A minibinder against a tRNA pseudouridine synthase

The starting design is a helical minibinder of 69 residues, set against a tRNA pseudouridine synthase from Gammaproteobacteria.

Target sequence: MEVNDDFHARFTATARRYRYIIYNHALRPAILGSGVSHYHGELDEKAMHEGAQYLLGERDFTSFRAAHCQSRSPWRNMMHINVSRQGHFVIIDIKANAFVHHMVRNITGSLIKVGHGEEKPEWMQWLMEQKDRSLAGATAKAEGLYLVDVDYPAEFGLPRAPLGPLFLPD

Starting design: QLSDDEREELAARAIITAKRAKREGDDEKLRKAIRRHFELIDAGQGFAREGISFSDDQLYDFYMRFILQ

Computed backbone of the complex, before any changes:
């Protein structure tokens, strides 16, 4: 059942959380704005957030799967997705049980179309229903995507040695 | 060398280490974990390949504001 009994379950994540960070300003910042994605047209983050809510739950994410994705199923459980603004930064905060290849960047590309007014928020629901990647927005740039948390099975505390509270290797 | 899956797993370890170090007030370990996490993420983004680098203070401020809250 467990190969190398103690640690195999620790590497089986039950959820992952990402943030995609967009510097939303006409002018490129000199510092660290290069460490995130830059979009210089105005984005309506409230419209983006409204559109993102259509993705919640157990859904077929074929419209946001890369053409080369080899996963057996496009179904994922979207646990939360929020779009917010801090100053000139738009932040997409997204958590699911797992992700198909390029899923966050593809979702972001479509949310940007909603954010700059090319599409209405309800377009995200229609897009999900099409199950067709070619109808979605362009894949957002790789820069700006950050893994910010990972959940593991609840039994992590049980196999712990008396002296060591930590299960994760350095 | 590292597959995308291997890189993601190491990034998961690095972000967990950073969160623990933050909780414990271990600033040296926190900054090392932030740098490690960013380097693993950047391998997929390519800032280093384009000659763009960030100081430890720049990464610290960015992570404390956007990544580790």
């Amino acid at each position: 059942m467990e190969v190398n009994d103690d640690f195999h379950a620790r590497f089986t994540a039950t959820a992952r959380r990402y943030r995609y960070i967009i510097y939303n300003h006409a002018l490129r910042p000199a510092i660290l704005g290069s460490g995130v994605s830059h979009y210089h047209g105005e984005l309506d983050e409230k419209a983006m957030h409204e559109g993102a809510q259509y993705l919640l739950g157990e859904r077929d994410f074929t419209s946001f799967r890369a053409a080369h994705c080899q996963s057996r199923s496009p179904w994922r459980n979207m646990m939360h997705i929020n779009v917010s603004r801090q100053g000139h930064f738009v932040i997409i905060d997204i958590k699911a049980n797992a992700f198909v290849h390029h899923m966050v960047r593809n979702i972001t590309g479509s949310l940007i179309k909603v954010g700059h007014g090319e599409e209405k928020p309800e377009w995200m629901q229609w897009l999900m229903e099409q199950k067709d990647r070619s109808l979605a927005g362009a894949t957002a740039k790789a820069e700006g995507l950050y893994l910010v948390d990972v959940d593991y099975p609840a039994e992590f505390g049980l196999p712990r040695a008396p002296l060591g509270p930590l299960f994760l290797p350095d | 060398q590292l597959s995308d899956d291997e890189r993601e797993e190491l990034a998961a370890r690095a972000i967990i280490t950073a969160k623990r170090a933050k909780r414990e007030g271990d600033d040296e370990k926190l900054r090392k974990a932030i740098r490690r996490h960013f380097e693993l993420i950047d391998a997929g983004q390519g800032f280093a390949r384009e000659g763009i680098s960030f100081s430890d203070d720049q990464l610290y401020d960015f992570y404390m504001r956007f990544i580790l809250q």

The binder's first helix lies along the target strand around Val148 and Val150. Its second helix and the following loop meet target Tyr146, its third reaches Ala142 and Glu143, and its fourth covers a hydrophobic patch that includes Ile21, Phe89 and Ile91. All structures and effects on binding here are a model's predictions, not measurements. Each step mutates the incumbent, the best design so far, and every mutation is in the binder.

1. After Gln58Glu, the binder is predicted to hold the target about as tightly as the incumbent does. Gln58, in the fourth helix, only grazes target Ile31 and Leu32, while the glutamate rests against Ile31. The new charge finds no partner, and the starting design stays.

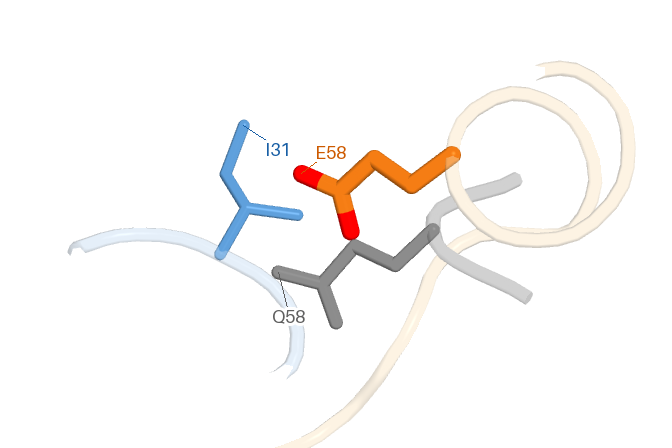
Gln58Glu beside target Ile31, with the old side chain gray, the new one orange and target residues blue. Only one of the repeated predictions is pictured each time, with dashes for its possible hydrogen bonds; the text goes by what most predictions agree on, which may be fewer bonds.

2. Per the model, Asp4Glu/Tyr63Leu/Arg65Asp probably lowers affinity sharply. No reliable complex emerges. In the incumbent, Asp4 has no lasting contact, Tyr63 skims target Tyr146, and Arg65 lies against target Phe89. A short carboxylate would be a poor substitute for arginine beside an aromatic ring, but the three mutations cannot be judged separately.

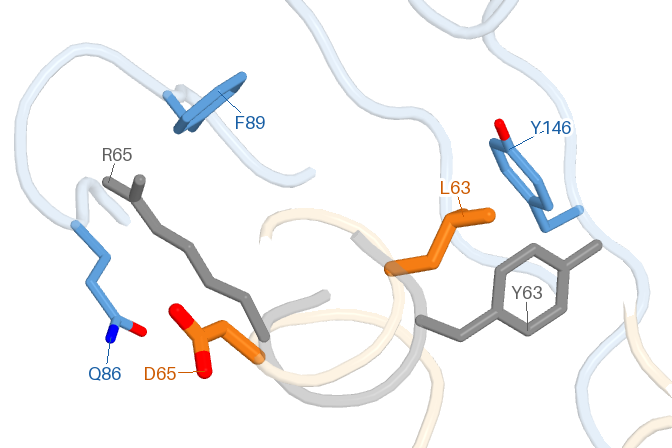
Arg65Asp and Tyr63Leu with target Gln86, Phe89 and Tyr146.

3. When Glu9Leu/Phe62Val/Ile67Thr is applied, predicted binding weakens greatly. The model cannot place this variant with confidence. Glu9 had paired with target Arg16, Phe62 had covered target Ile21, Leu32, Val36 and Tyr146, and Ile67 had met target Tyr146 and Val148. Losing a charge while shrinking the hydrophobic face of the fourth helix may be too much at once.

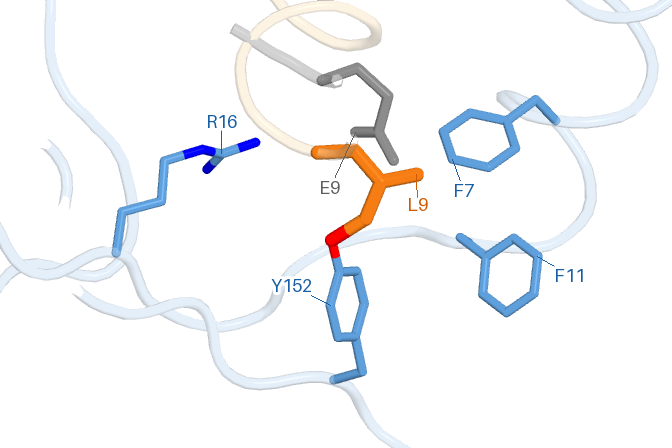
Glu9Leu among target Phe7, Phe11, Arg16 and Tyr152.

4. Predicted affinity for the Glu28Lys variant stays about the same. Neither side chain at this second-helix position keeps contact with the target, which probably explains why a charge reversal passes unnoticed. The mutation is not retained.

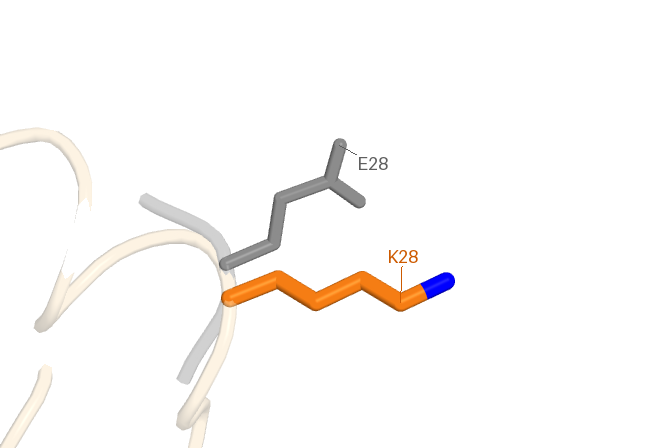
Glu28Lys, with no target residue near enough to draw.

5. For Arg13Ser/Gly44Trp/Gln69Tyr, computed binding is lower. All three positions go from marginal to definite contact: Ser13 meets target Phe167, Trp44 lies against target Leu32, Gly35 and Tyr146, and Tyr69 hydrogen-bonds to target Arg19. However, the binder shifts, and its Lys19 and His37 lose their hydrogen bonds to the backbone of target Val148 and Leu147. The new contacts seem not to repay that displacement.

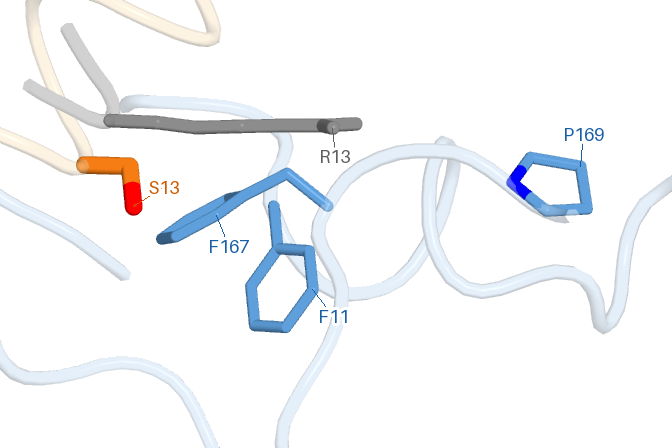
Arg13Ser near target Phe11, Phe167 and Pro169.

6. After Glu8Asp, the binder is expected to grip about as firmly as the incumbent. The shorter acid in the first helix gives up a hydrogen bond to target Tyr18 and only brushes target Arg16. The salt bridges from binder Glu9 to target Arg16 and from binder Lys19 to target Asp149 also lapse, so these links appear to contribute little. The incumbent stands.

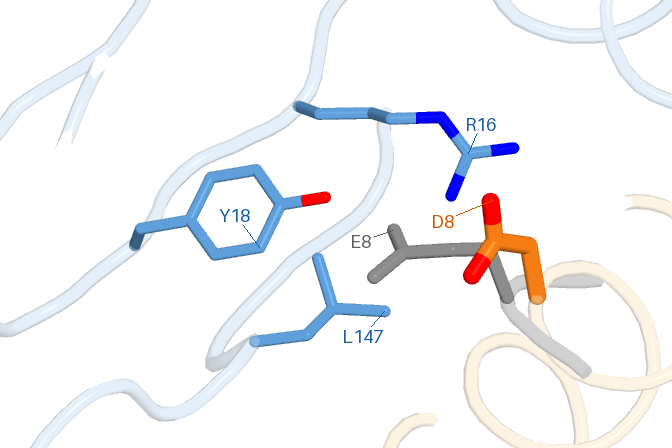
Glu8Asp with target Arg16, Tyr18 and Leu147.

7. In the model, Ala12Tyr lowers affinity for the target. Ala12 sits against target Val150, where the first helix lies along the strand. Tyrosine reaches further, adding target Ala9, Arg10 and Leu147 and a hydrogen bond to Arg16, but the binder moves and its Lys19 lets go of the target Val148 backbone. The site probably leaves too little room for a ring.

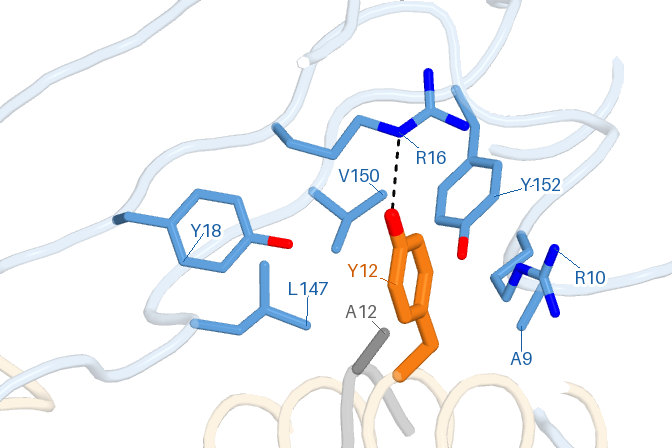
Ala12Tyr amid target residues including Arg10, Arg16, Leu147 and Val150.

8. With Glu8Ile/Ala12Leu/Ile15Tyr applied, the hold on the target should weaken severely. No trustworthy arrangement is found. The mutations remove the hydrogen bond to target Tyr18 and enlarge the side chains facing target Val150 and Val148. Crowding would agree with step 7, though no single mutation is isolated.

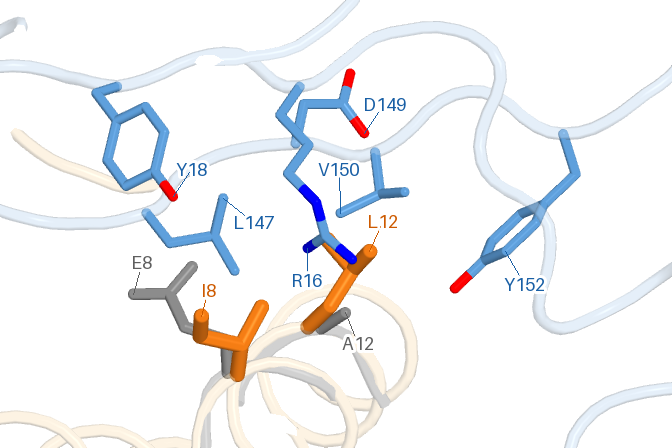
Ala12Leu and Glu8Ile, laid onto the incumbent's pose near target Arg16, Tyr18 and Val150.

9. Predicted affinity for the Gln45Met/Phe66Met/Ile67Val variant goes up. Met66 keeps the phenylalanine's contacts with target Ile21, Phe89 and Ile91. Val67 still meets target Tyr146 and Val148, though its backbone hydrogen bond to target Arg19 lapses. Met45 leaves the interface, abandoning glutamine's contacts with target Ala142, Glu143 and Leu145.

Its neighbors take over: binder Asp42 forms a salt bridge with target Arg105, and binder Ala43 bonds backbone to backbone with target Ala142. This reseating of the third helix plausibly supplies the gain. The triple mutant becomes the incumbent.

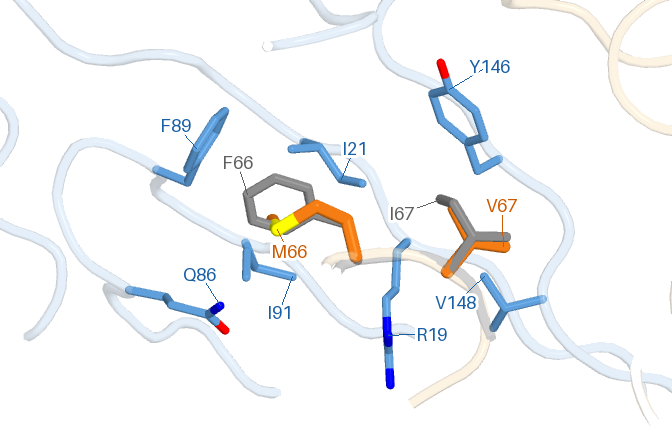
Phe66Met and Ile67Val against target residues including Ile21, Phe89, Ile91 and Tyr146.

10. For the reversion Met66Phe, modelled binding is steady. Both side chains cover target Ile21, Phe89 and Ile91, and both leave the backbone bonded to target Arg19. The patch evidently accepts either large hydrophobic group, which points to the other mutations of step 9 as the source of its gain. Met66 stays.

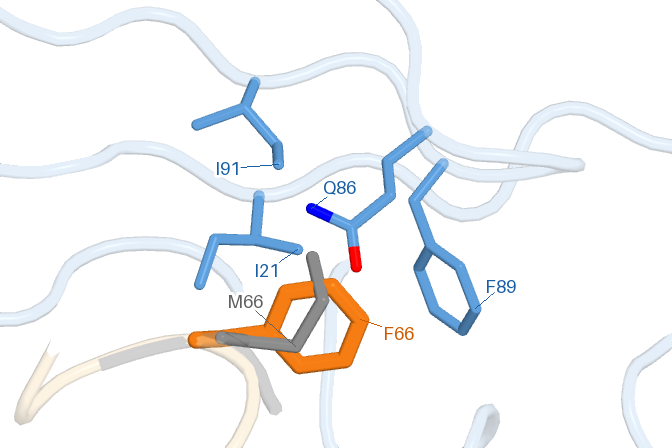
Met66Phe with target Ile21, Gln86, Phe89 and Ile91.

11. After Gln58Glu, now in the new background, the predicted hold matches the incumbent's. A glancing contact with target Ile31 becomes an equally faint one with Leu32. As in step 1, this edge position seems indifferent to the charge, and glutamine remains.

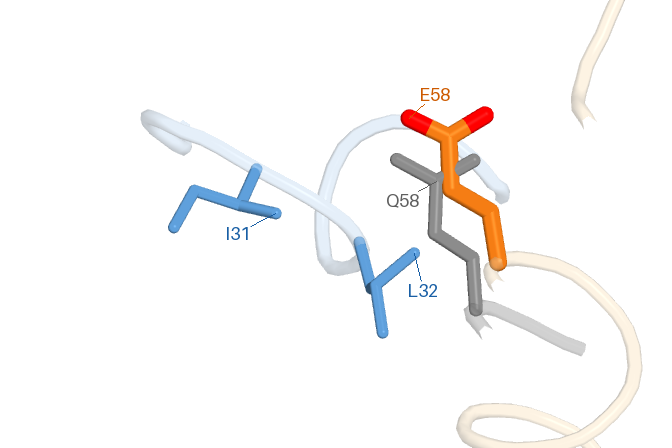
Gln58Glu beside target Ile31 and Leu32.

12. According to the model, Arg13Tyr probably does not alter affinity. Arginine in the first helix only skirts target Asp5 and His8, whereas tyrosine settles against target Ala161. That peripheral contact brings no evident benefit, and the mutation is set aside.

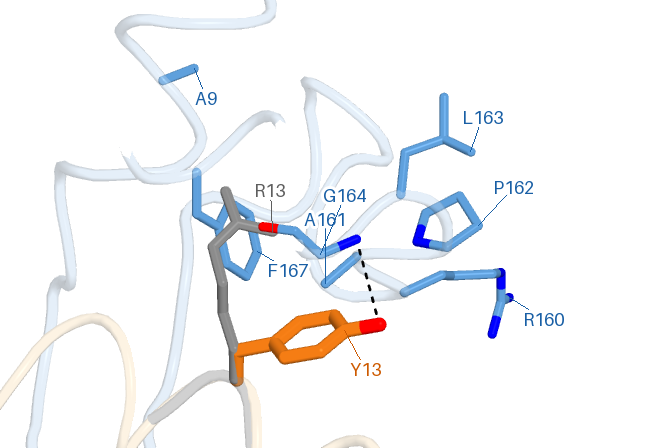
Arg13Tyr near target residues including Arg160, Ala161 and Phe167.

13. When Ile16Lys is applied, predicted binding falls steeply. The model finds no convincing way to seat the binder. Ile16, in the first helix, normally rests against target Tyr152. Replacing its branched hydrocarbon with a flexible, charged chain probably spoils a hydrophobic contact that holds the helix in place.

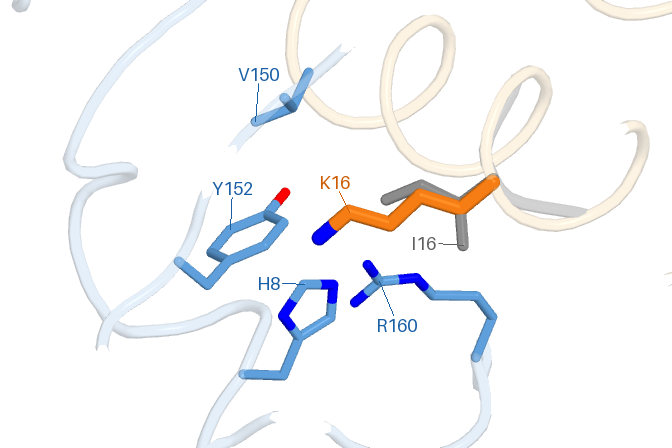
Ile16Lys, laid onto the incumbent's pose near target His8, Val150, Tyr152 and Arg160.

14. Predicted affinity for the Glu9Ile/Ile16Lys/Ala43Gly variant drops a long way. Ile9 trades target Ala9 for Phe7, and Lys16 leaves target Tyr152 for a salt bridge with Asp149 and a hydrogen bond to the Val150 backbone. Gly43 loses alanine's backbone bonds to target Ala142 and Leu145, and binder Asp42 parts from target Arg105. Since Ile16Lys is so costly alone, the separate effect of the glycine remains uncertain.

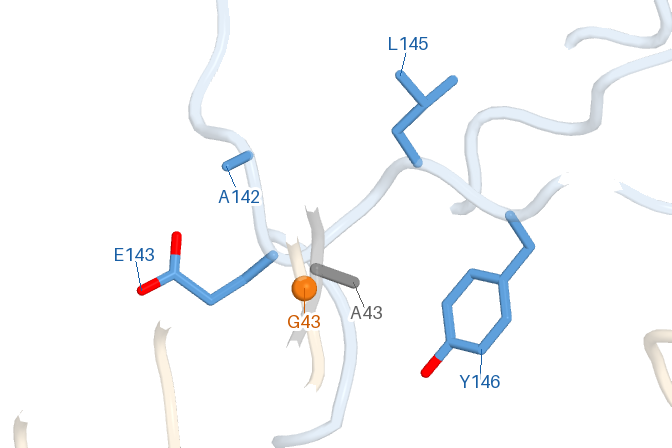
Ala43Gly with target Ala142, Glu143, Leu145 and Tyr146.

15. For Glu8Thr/Glu9Thr/Phe62His, expected binding is much lower. The variant has no dependable placement. Glu8 had only fleeting contacts and Glu9 had leaned on target Ala9, while Phe62 had spanned target Ile21, Ser34, Val36 and Tyr146. A polar imidazole in that mostly hydrophobic site is a plausible cause, although the two threonines, which are poor helix formers, may share the blame.

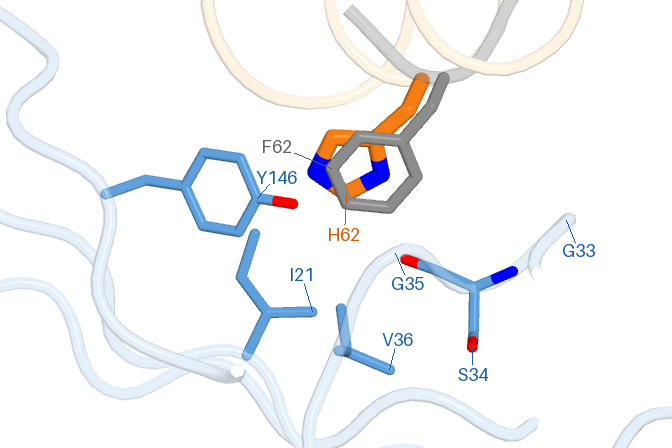
Phe62His, laid onto the incumbent's pose among target residues including Ile21, Val36 and Tyr146.

16. After Phe62Leu, the binder is predicted to hold on more tightly than the incumbent does. Leucine keeps target Tyr146 and adds Gly35, while giving up Ile21, Ser34 and Val36. The contacts alone do not explain the gain, but a somewhat smaller, still nonpolar side chain may fit more easily against this target loop. The variant becomes the incumbent.

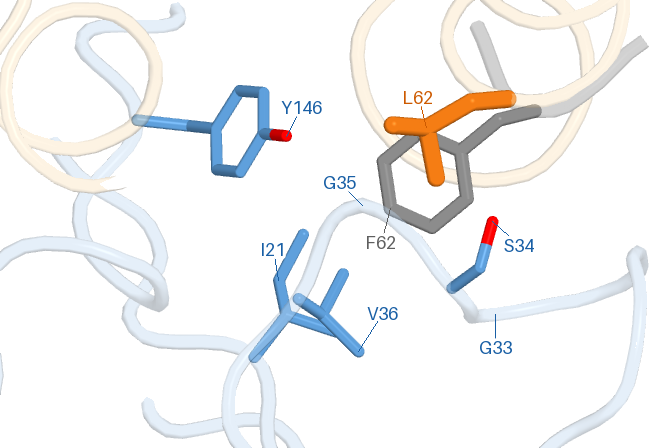
Phe62Leu with target Ile21, the Gly33 to Val36 stretch and Tyr146.

17. Per the model, Phe47Lys probably reduces affinity drastically. No well-defined complex results. Phe47, in the third helix, lies across target Gly35, Val36 and Glu143. Although lysine might in principle pair with that glutamate, the site appears to need the broad nonpolar surface of the ring.

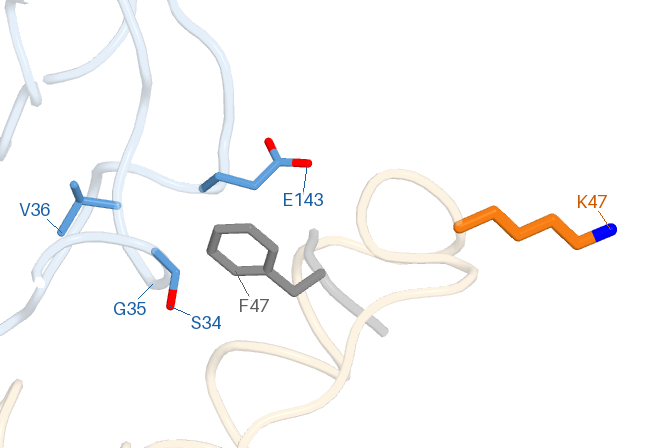
Phe47Lys, laid onto the incumbent's pose near target Ser34, Gly35, Val36 and Glu143.

18. With Arg23Glu applied, binding should persist essentially unchanged. Neither residue at this first-helix position engages the target consistently. Binder Lys19 loses its salt bridge with target Asp149 while still touching it, again suggesting that this pairing is dispensable. Arg23 is kept.

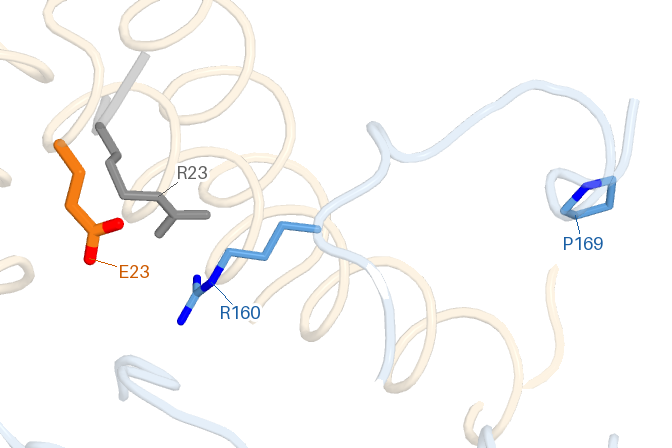
Arg23Glu with target Arg160 and Pro169.

19. Predicted affinity for the Asp42Leu variant goes down sharply. Aspartate had paired with target Arg105 and nestled against Ala142 and Leu145, whereas leucine merely brushes target Ser34. The binder shifts, and its Ala43 loses the backbone bonds to target Ala142 and Leu145. The salt bridge thus seems to anchor the start of the third helix.

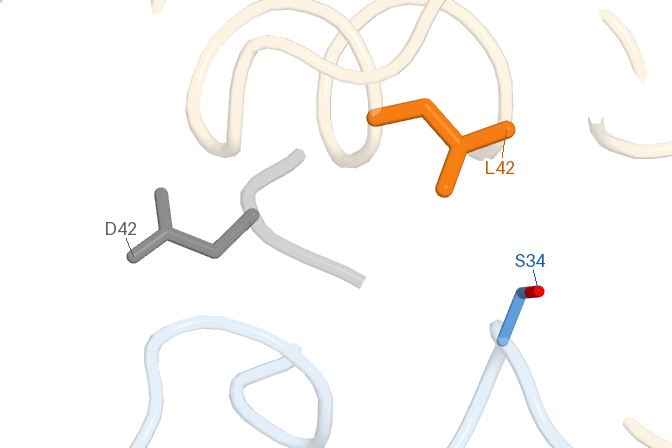
Asp42Leu near target Ser34, with the old binder laid onto the new pose.

The best design overall comes from step 16 and carries Gln45Met/Phe62Leu/Phe66Met/Ile67Val. Its interface is modelled with confidence, and it is predicted to bind better than the starting design.

Final design: QLSDDEREELAARAIITAKRAKREGDDEKLRKAIRRHFELIDAGMGFAREGISFSDDQLYDLYMRMVLQ

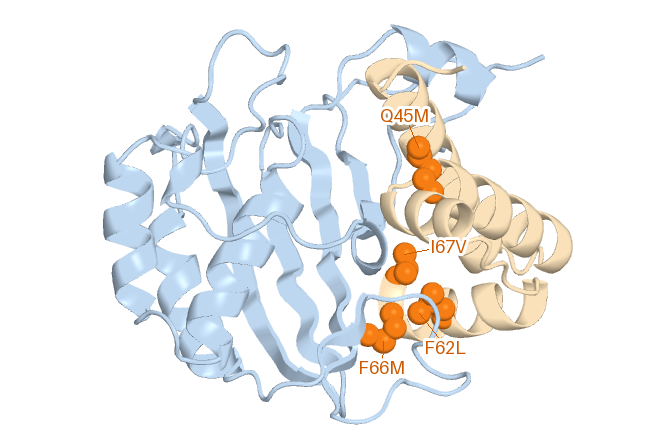
The whole final complex, with the target pale blue, the binder pale orange and side chains that differ from the start as orange spheres.

Against this target, the predictions favor a close hydrophobic fit secured by well-placed polar anchors. The first helix does best with a small residue at position 12 against target Val150 and with Ile16 against target Tyr152, while binder Lys19 and His37 bond to the strand's backbone. The third helix wants an acid at position 42 for target Arg105 and a nonpolar ring at 47, with Ala43 bonded to the backbone of target Ala142 and Leu145. In the fourth helix, leucine is preferred to phenylalanine at 62 beside target Tyr146, methionine or phenylalanine serves at 66, and valine fits at 67 against target Tyr146 and Val148.

The predictions disfavor bulk at position 12, lysine at 16 or 47, loss of the acid at 42, and extra contacts bought by displacing the binder. The single mutations tried at peripheral positions 8, 13, 23, 28 and 58 make little predicted difference.